The target is the ribosomal processing cysteine protease Prp, from Bacillota.

Target sequence: MIKITIFKDRNGYIERYKVSGHAGYGIKGKDIVCAAVSALAQTTLISLVEVCDLPENKIDYVLDEEKGVLDVTLSKTIDISIRTKTEIVLKTLEVGIKSILEGYPEYITLKYREV

Starting antibody Fv, with its heavy chain (HC) and light chain (LC) each numbered sequentially: VH: QITLKESGPTLVKPTQTLTLTCTVSGFSVTNKKVNWIRQPPGKALEWLGVIFFGDYKRYNAAFMSRLTITKDNSKNQVVLTMNNMDPVDTATYYCARINLVGSESSLAYWGQGTLVTVSS VL: DIQMTQSPSSLSASVGDRVTITCKASQDVVNYLAWYQQKPGKAPKLLIYDASIRLTGVPDRFSGSGYGTDFTFTISSLQPEDIATYFCQQYYFRQQTFGQGTKLEIK

Backbone model:
């Protein structure tokens, strides 16, 4: 079961996303869900810096490859012009995860948390 | 406890390649970005570059033609390579982890620095 | 490249004086500006980030202000241990840059 958690602030902005777990999905080479989620989550992190021009000092991440954890946190003090761009990318991640969830509900969960 | 330590040669001849190693403790180089920054004697700090997630790198444009930053996850090290050294490259070289996310009391960790002298 | 110009380049003041150092960016960096203290033979120490946010443990005599291109660093009452070189740094653009530094000495 792949678990995705999206953390929103009181204004509804996404401040953090966490991907964890590989338990309960198929054998190596058959796990299309794991590959799709990993590509979305990693591309989102890089796009926040490279596409949105978020200063790299304003983003934090933790990667645990053995447990399949990627945990990404944005600074609460991001300029509004950059925040507008990062919200587009983060909402795109959310849309992508929901699309995978619709097709593969037994392998993936999506939860929301308030920060 | 988070620490960074620079190691490598302290004397390099002009035209030679400098290789410096940053050994980190208290975090994994796979999890955090690491910067290289230098300071020529009596002069301003100069940002050289950063390596972060997925081996993505950014270099200062003034140095990018001769600068390479790599990491070795198994040794928890970040390596700076600078080709074609010149006496003007004499400086103290620092590796640093700088993260301005959150309100924690320690947002920047610097190594103690290593002086590299470039002379005949 | 974004140039960070500090004024003055050096400064002498008496214990108890109010000290002001300015930093001017060649382009708008909003408030993504840090102030560092560097003592001889030591690595820089971060004091202030985002123009005005003081790190925990930094004495409240240190303050910063500004937005856009014009930034000010202030020591409200100079202490003997504050002798150092002070640097600003912008981190809004991909090419991070530092000011040339202000050397602070006691008269």
């Amino acid at each position: 079961m792949i678990k995705i958690t999206i953390f929103k602030d009181r204004n509804g902005y996404i401040e953090r996303y966490k991907v964890s777990g590989h338990a309960g999905y198929g054998i190596k080479g058959k796990d299309i869900v794991c590959a799709a989620v990993s590509a979305l989550a990693q591309t989102t992190l890089i796009s926040l810096v490279e596409v949105c021009d978020l200063p790299e000092n304003k983003i934090d991440y933790v990667l645990d490859e053995e447990k399949g954890v990627l945990d990404v946190t944005l600074s609460k003090t991001i300029d509004i012009s950059i925040r507008t761009k990062t919200e587009i990318v983060l909402k795109t991640l959310e849309v992508g995860i929901k699309s995978i969830l619709e097709g593969y509900p037994e392998y993936i969960t999506l939860k929301y948390r308030e920060v | 406890q988070i620490t960074l330590k620079e190691s490598g040669p302290t004397l390099v001849k002009p035209t030679q390649t400098l290789t410096l190693t940053c050994t980190v403790s208290g975090f994994s180089v796979t999890n955090k970005k690491v910067n290289w920054i230098r300071q020529p004697p009596g002069k301003a700090l100069e940002w050289l570059g950063v390596i972060f997630f997925g081996d993505y790198k950014r270099y200062n444009a003034a140095f990018m033609s001769r600068l390479t930053i790599t990491k070795d996850n198994s040794k928890n090290q970040v390596v700076l390579t600078m080709n074609n050294m010149d006496p003007v490259d004499t400086a103290t070289y620092y590796c640093a982890r700088i993260n301005l996310v959150g309100s924690e009391s320690s947002l920047a960790y610097w190594g103690q620095g290593t002086l590299v002298t470039v002379s005949s | 490249d974004i140039q960070m110009t500090q004024s003055p380049s050096s400064l002498s003041a008496s214990v108890g004086d109010r000290v002001t150092i300015t930093c001017k960016a060649s382009q708008d960096v909003v408030n993504y500006l840090a102030w560092y203290q560097q003592k001889p033979g030591k690595a820089p120490k971060l004091l202030i980030y985002d123009a005005s946010i003081r790190l925990t443990g930094v004495p409240d005599r240190f303050s910063g202000s500004g937005y856009g291109t014009d930034f000010t660093f202030t020591i409200s009452s100079l202490q003997p241990e504050d002798i150092a070189t002070y640097f600003c740094q912008q981190y809004y653009f991909r090419q991070q840059t530092f000011g040339q530094g202000t050397k602070l000495e006691i008269k």

All structures and binding effects described here were predicted by computation, and none was measured.

## Round 1: HC V34I/L100D

With HC V34I/L100D, predicted affinity fell far below that of the starting design, which remained the current lead. HC L100 had rested against target N57 and shared a backbone hydrogen bond with it, while HC V34 had no stable contact. The variant could not be placed reliably, so it is only a guess that aspartate's charge was unwelcome there.

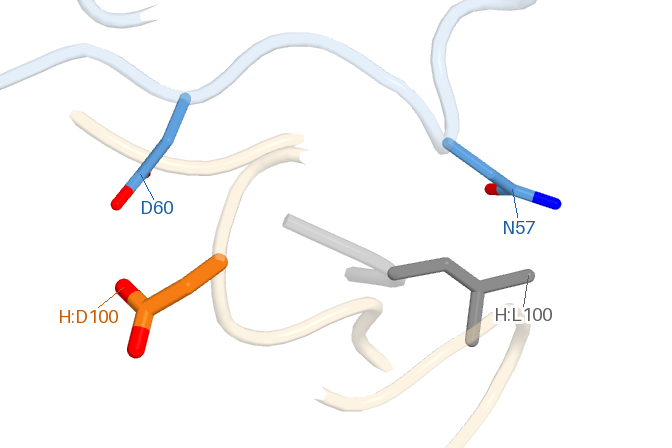
HC L100D overlaid on the earlier pose near target N57 and D60, with the old side chain gray, the new one orange and target residues blue. These views use one predicted model apiece and draw its polar contacts as dashes; the text counts only contacts that most of the models share.

## Round 2: HC G54R/L107F

HC G54R/L107F scored above the starting design and became the current lead. Where glycine had offered no lasting contact, the long, positive HC R54 in CDR-H2 formed a salt bridge with target E65. HC 107 stayed off the target, although nearby HC L100 and V101 gained backbone hydrogen bonds to target K58 and S75. Either mutation could have helped.

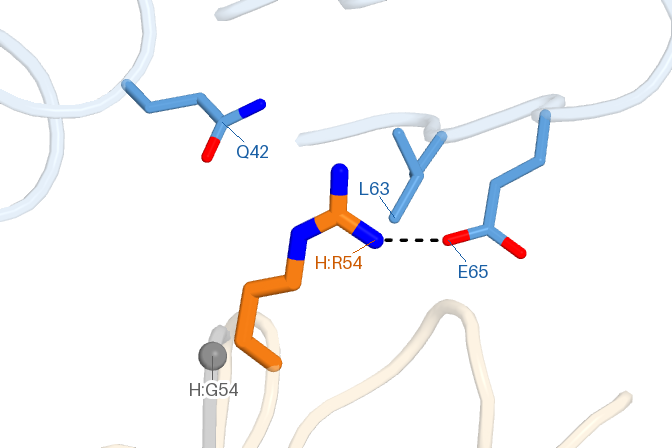
HC G54R with target Q42, L63 and E65.

## Round 3: HC F53L/V101T

HC F53L/V101T ranked level with the current lead and was not kept. The smaller leucine held on to target L45, I46 and Y61 but lost Q42, L63 and L70. Threonine, close to valine in shape, preserved all of that position's contacts except target D60. A new hydrogen bond from HC Y56 to target E50 may have offset the losses.

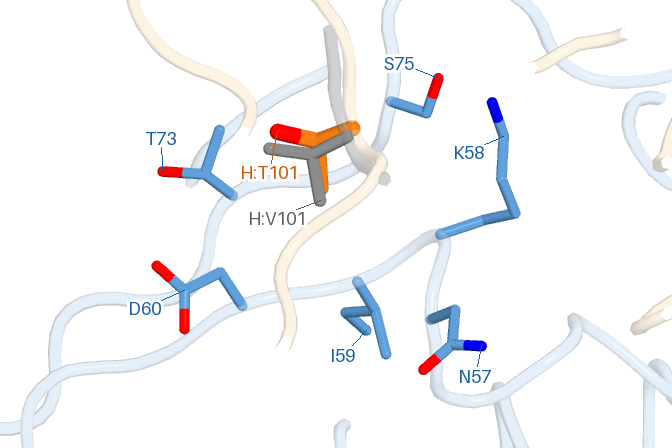
HC V101T with target K58, I59, D60 and S75.

## Round 4: HC L100G and LC V30S

For HC L100G with LC V30S, computed binding went down, and both were dropped. Glycine gave up leucine's packing against target N57 and the backbone hydrogen bonds to N57 and K58. LC S30 replaced packing on target D79 with a hydrogen bond. A looser CDR-H3 is a plausible cause, though the mutations were not separated.

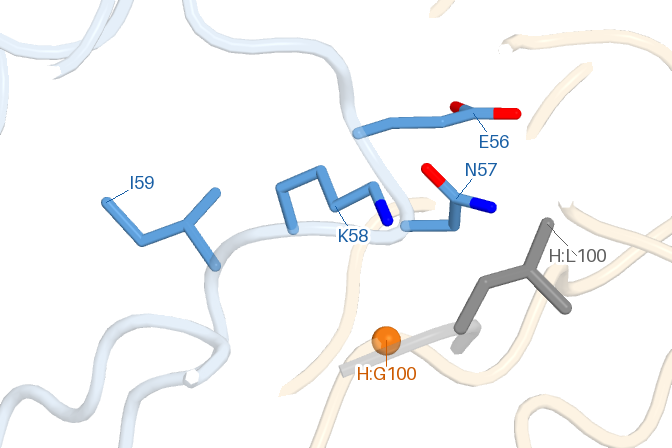
HC L100G with target E56, N57, K58 and I59.

## Round 5: HC K33F/G102P

HC K33F/G102P was expected to be a stronger binder and took over as the current lead. In CDR-H1, lysine had hydrogen-bonded to the backbone of target E56 and I59. Phenylalanine instead lay against target V49, E56, I59 and Y61, a largely nonpolar patch that probably suits a ring. HC P102 made no stable contact but may have stiffened CDR-H3, where HC R97 gained a salt bridge to target D60.

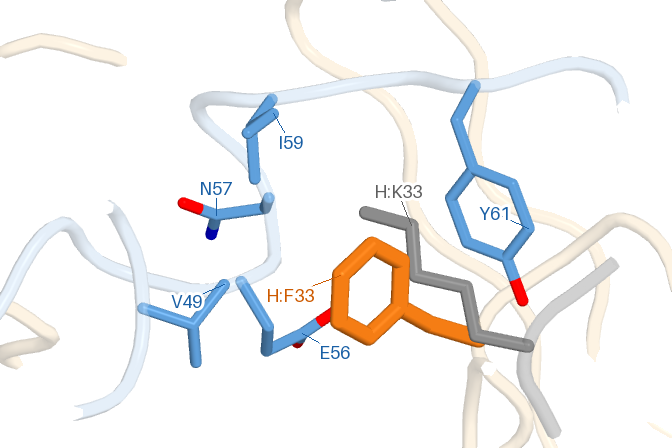
HC K33F with target V49, E56, I59 and Y61.

## Round 6: HC F52W/Y56R/E104V

With HC F52W/Y56R/E104V, predicted affinity rose, and all three mutations entered the current lead. The larger tryptophan kept target V49 and Y61 while spreading onto L45, I46 and E50 of the target helix. HC R56 still touched target I46 and added a salt bridge to E50. HC V104 settled against target D60 and T73, where glutamate had made no stable contact, perhaps because D60 repelled it. No single mutation can be given the credit.

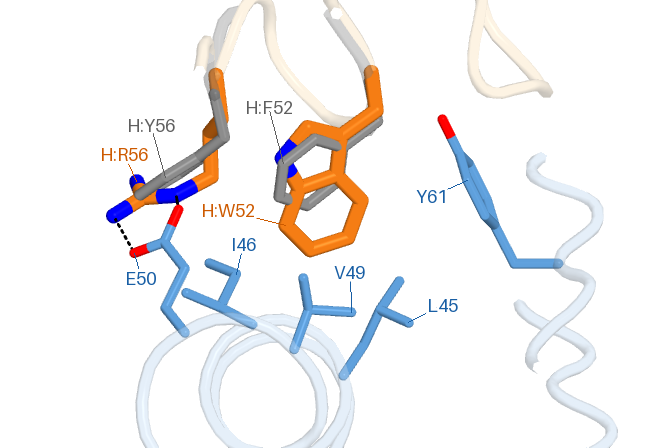
HC F52W/Y56R with target L45, I46, V49, E50 and Y61.

## Round 7: HC F53N/I98D

HC F53N/I98D ranked far worse than the current lead and was discarded. Asparagine hydrogen-bonded to target Q42 and retained L45 and Y61, but lost the nonpolar I46 and L63. HC 98 only grazed target N57 before and after. The cost may reflect a polar residue on a greasy surface, a poorly accommodated charge in CDR-H3, or both.

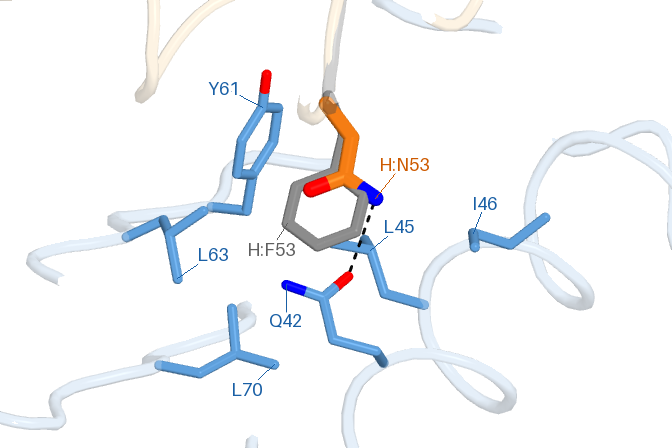
HC F53N with target Q42, L45, I46, Y61 and L63.

## Round 8: HC V101S/S106G

HC V101S/S106G left computed binding about where it was, so the current lead stood. Serine lost valine's packing on target K58, I59 and S75, and HC G106 merely brushed target N57. HC S105 gained a hydrogen bond to that residue's backbone, but the contacts do not clearly explain why the loss was tolerated.

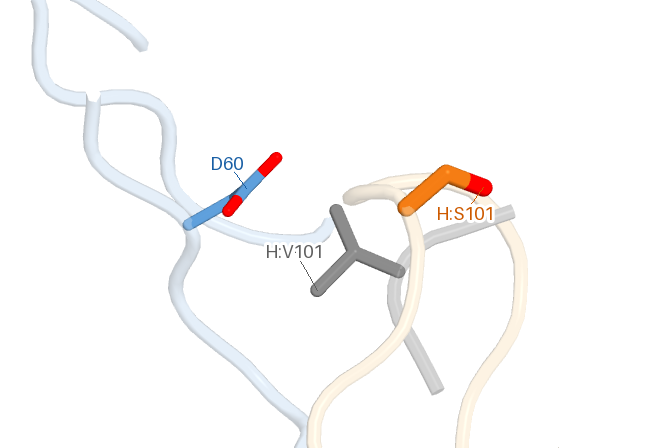
HC V101S near target D60, with the old binder overlaid on the new pose.

## Round 9: HC T30K/S103D and LC V30S

Combining HC T30K/S103D with LC V30S gave a design that scored on a par with the current lead and was set aside. HC K30 gained a salt bridge to target E65 and a backbone hydrogen bond to Y61. LC S30 hydrogen-bonded to target D79, while HC D103 remained at the fringe. Such polar contacts may only repay the cost of displacing water.

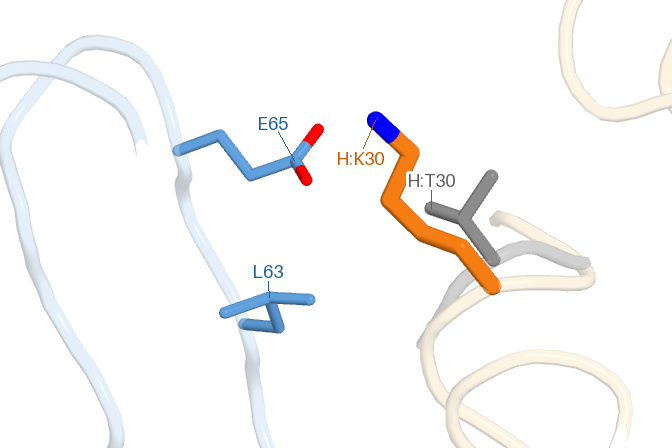
HC T30K with target L63 and E65.

## Round 10: HC N31D and LC Y32V

After HC N31D and LC Y32V, predicted affinity was essentially unchanged, and neither was adopted. HC D31 lost asparagine's hydrogen bond and packing with target L63. LC V32 kept target K58 but no longer reached P55, D79 or I82. LC Q96 gained a hydrogen bond to target E56, though whether that compensated is unclear.

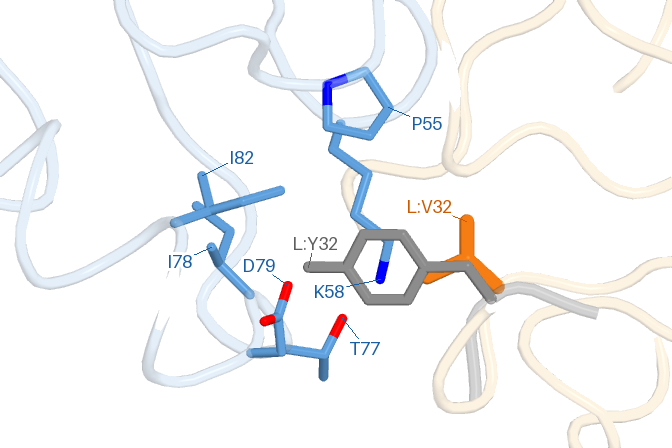
LC Y32V with target P55, K58, D79 and I82.

## Round 11: HC S103D/S106G and LC R94K

HC S103D/S106G plus LC R94K ranked about the same as the current lead, which stayed in place. Lysine reproduced arginine's salt bridge to target D53 and its hydrogen bond to the E50 backbone, suggesting that either positive residue serves. HC D103 hydrogen-bonded to the backbone of target K76, and HC G106 hardly touched the target.

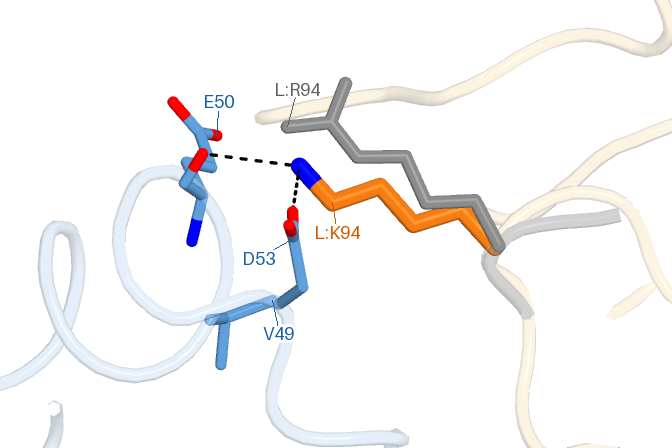
LC R94K with target V49, E50 and D53.

## Round 12: HC F53I and LC D50N

HC F53I with LC D50N was expected to be a weaker binder and was not carried forward. Isoleucine lost target Q42 and L45, while neutral LC N50 reduced a salt bridge with target K58 to a hydrogen bond. Salt bridges from HC R54 and R97 also disappeared. Because leucine had been tolerated at HC 53, isoleucine's branching or the missing LC charge seems a likelier cause than loss of the ring alone.

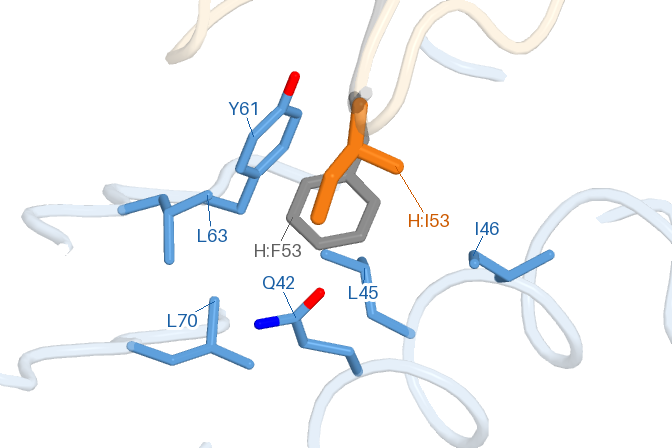
HC F53I with target Q42, L45, I46, Y61 and L63.

## Round 13: LC Y91L/Y92Q

Computed binding held steady with LC Y91L/Y92Q, leaving the current lead unchanged. In CDR-L3, LC Y91 had leaned on target N57, while LC Y92 had packed against target D79 and I82 and hydrogen-bonded to S81. Their replacements only skimmed the surface, which suggests that these rings contributed little.

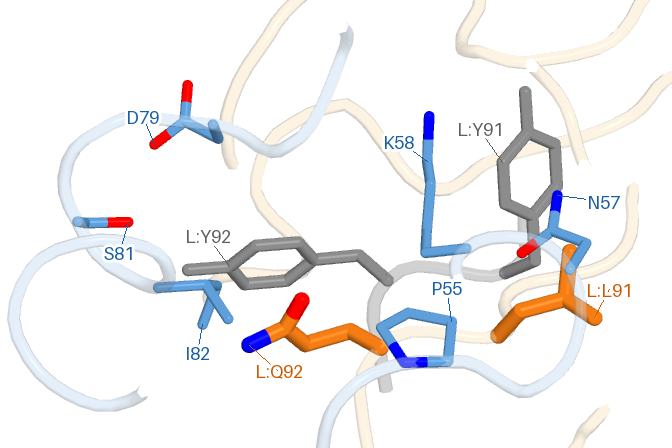
LC Y91L/Y92Q with target P55, N57, D79, S81 and I82.

## Round 14: HC T30W/R97N

HC T30W/R97N scored neither clearly above nor below the current lead and was not retained. Tryptophan added packing on target L63 and a backbone hydrogen bond to Y61, which threonine had only grazed. HC N97 gave up the salt bridge to target D60, so gain and loss may have cancelled.

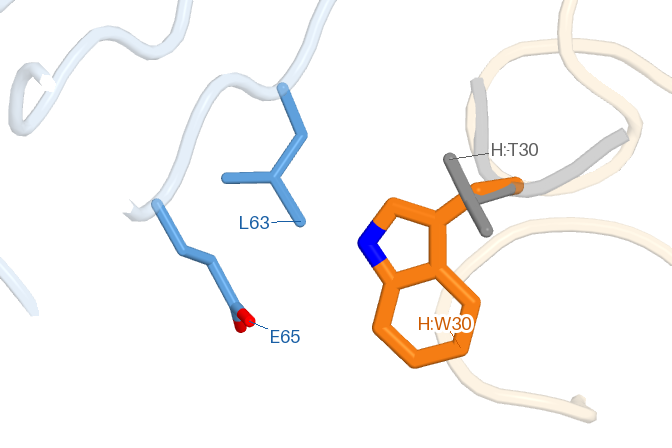
HC T30W with target L63 and E65.

## The final design

The best design came from round 6. It carried HC K33F/F52W/G54R/Y56R/G102P/E104V/L107F with an unchanged LC, ranked far better than the start, and had a confidently predicted interface.

Final sequence: VH: QITLKESGPTLVKPTQTLTLTCTVSGFSVTNKFVNWIRQPPGKALEWLGVIWFRDRKRYNAAFMSRLTITKDNSKNQVVLTMNNMDPVDTATYYCARINLVPSVSSFAYWGQGTLVTVSS VL: DIQMTQSPSSLSASVGDRVTITCKASQDVVNYLAWYQQKPGKAPKLLIYDASIRLTGVPDRFSGSGYGTDFTFTISSLQPEDIATYFCQQYYFRQQTFGQGTKLEIK

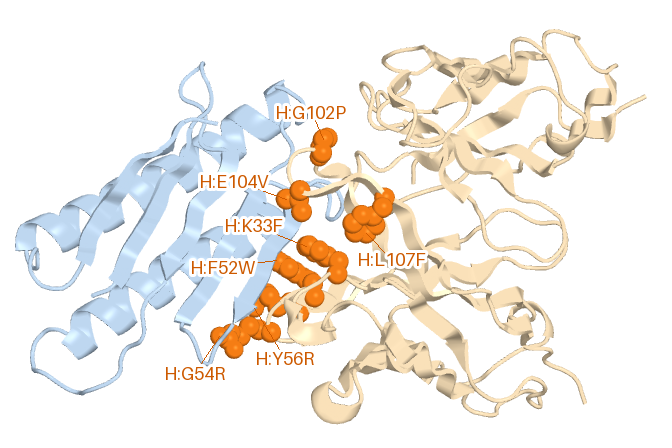
The final complex, with the target pale blue, the binder pale orange and side chains that differ from the start as orange spheres.

## What Prp wants from a binder

The predictions favor large nonpolar side chains at HC 33, 52 and 53, covering target L45, I46, V49, I59 and Y61. Around that core they favor complementary charges: arginines at HC 54 and 56 for target E65 and E50, a positive residue at LC 94 for target D53, and probably aspartate at LC 50 for target K58. In CDR-H3, the preferred design placed HC L100 against target N57 and HC V104 beside target D60.

The changes to avoid appear to be aspartate or glycine at HC 100, asparagine or isoleucine at HC 53, and aspartate at HC 98, although each was tried alongside another mutation. Variants with extra polar contacts at the rim brought no predicted gain, and those lacking tyrosine at LC 32, or at LC 91 and 92, showed no clear loss. The models favor securing the HC's hydrophobic core first, then matching the charges around it.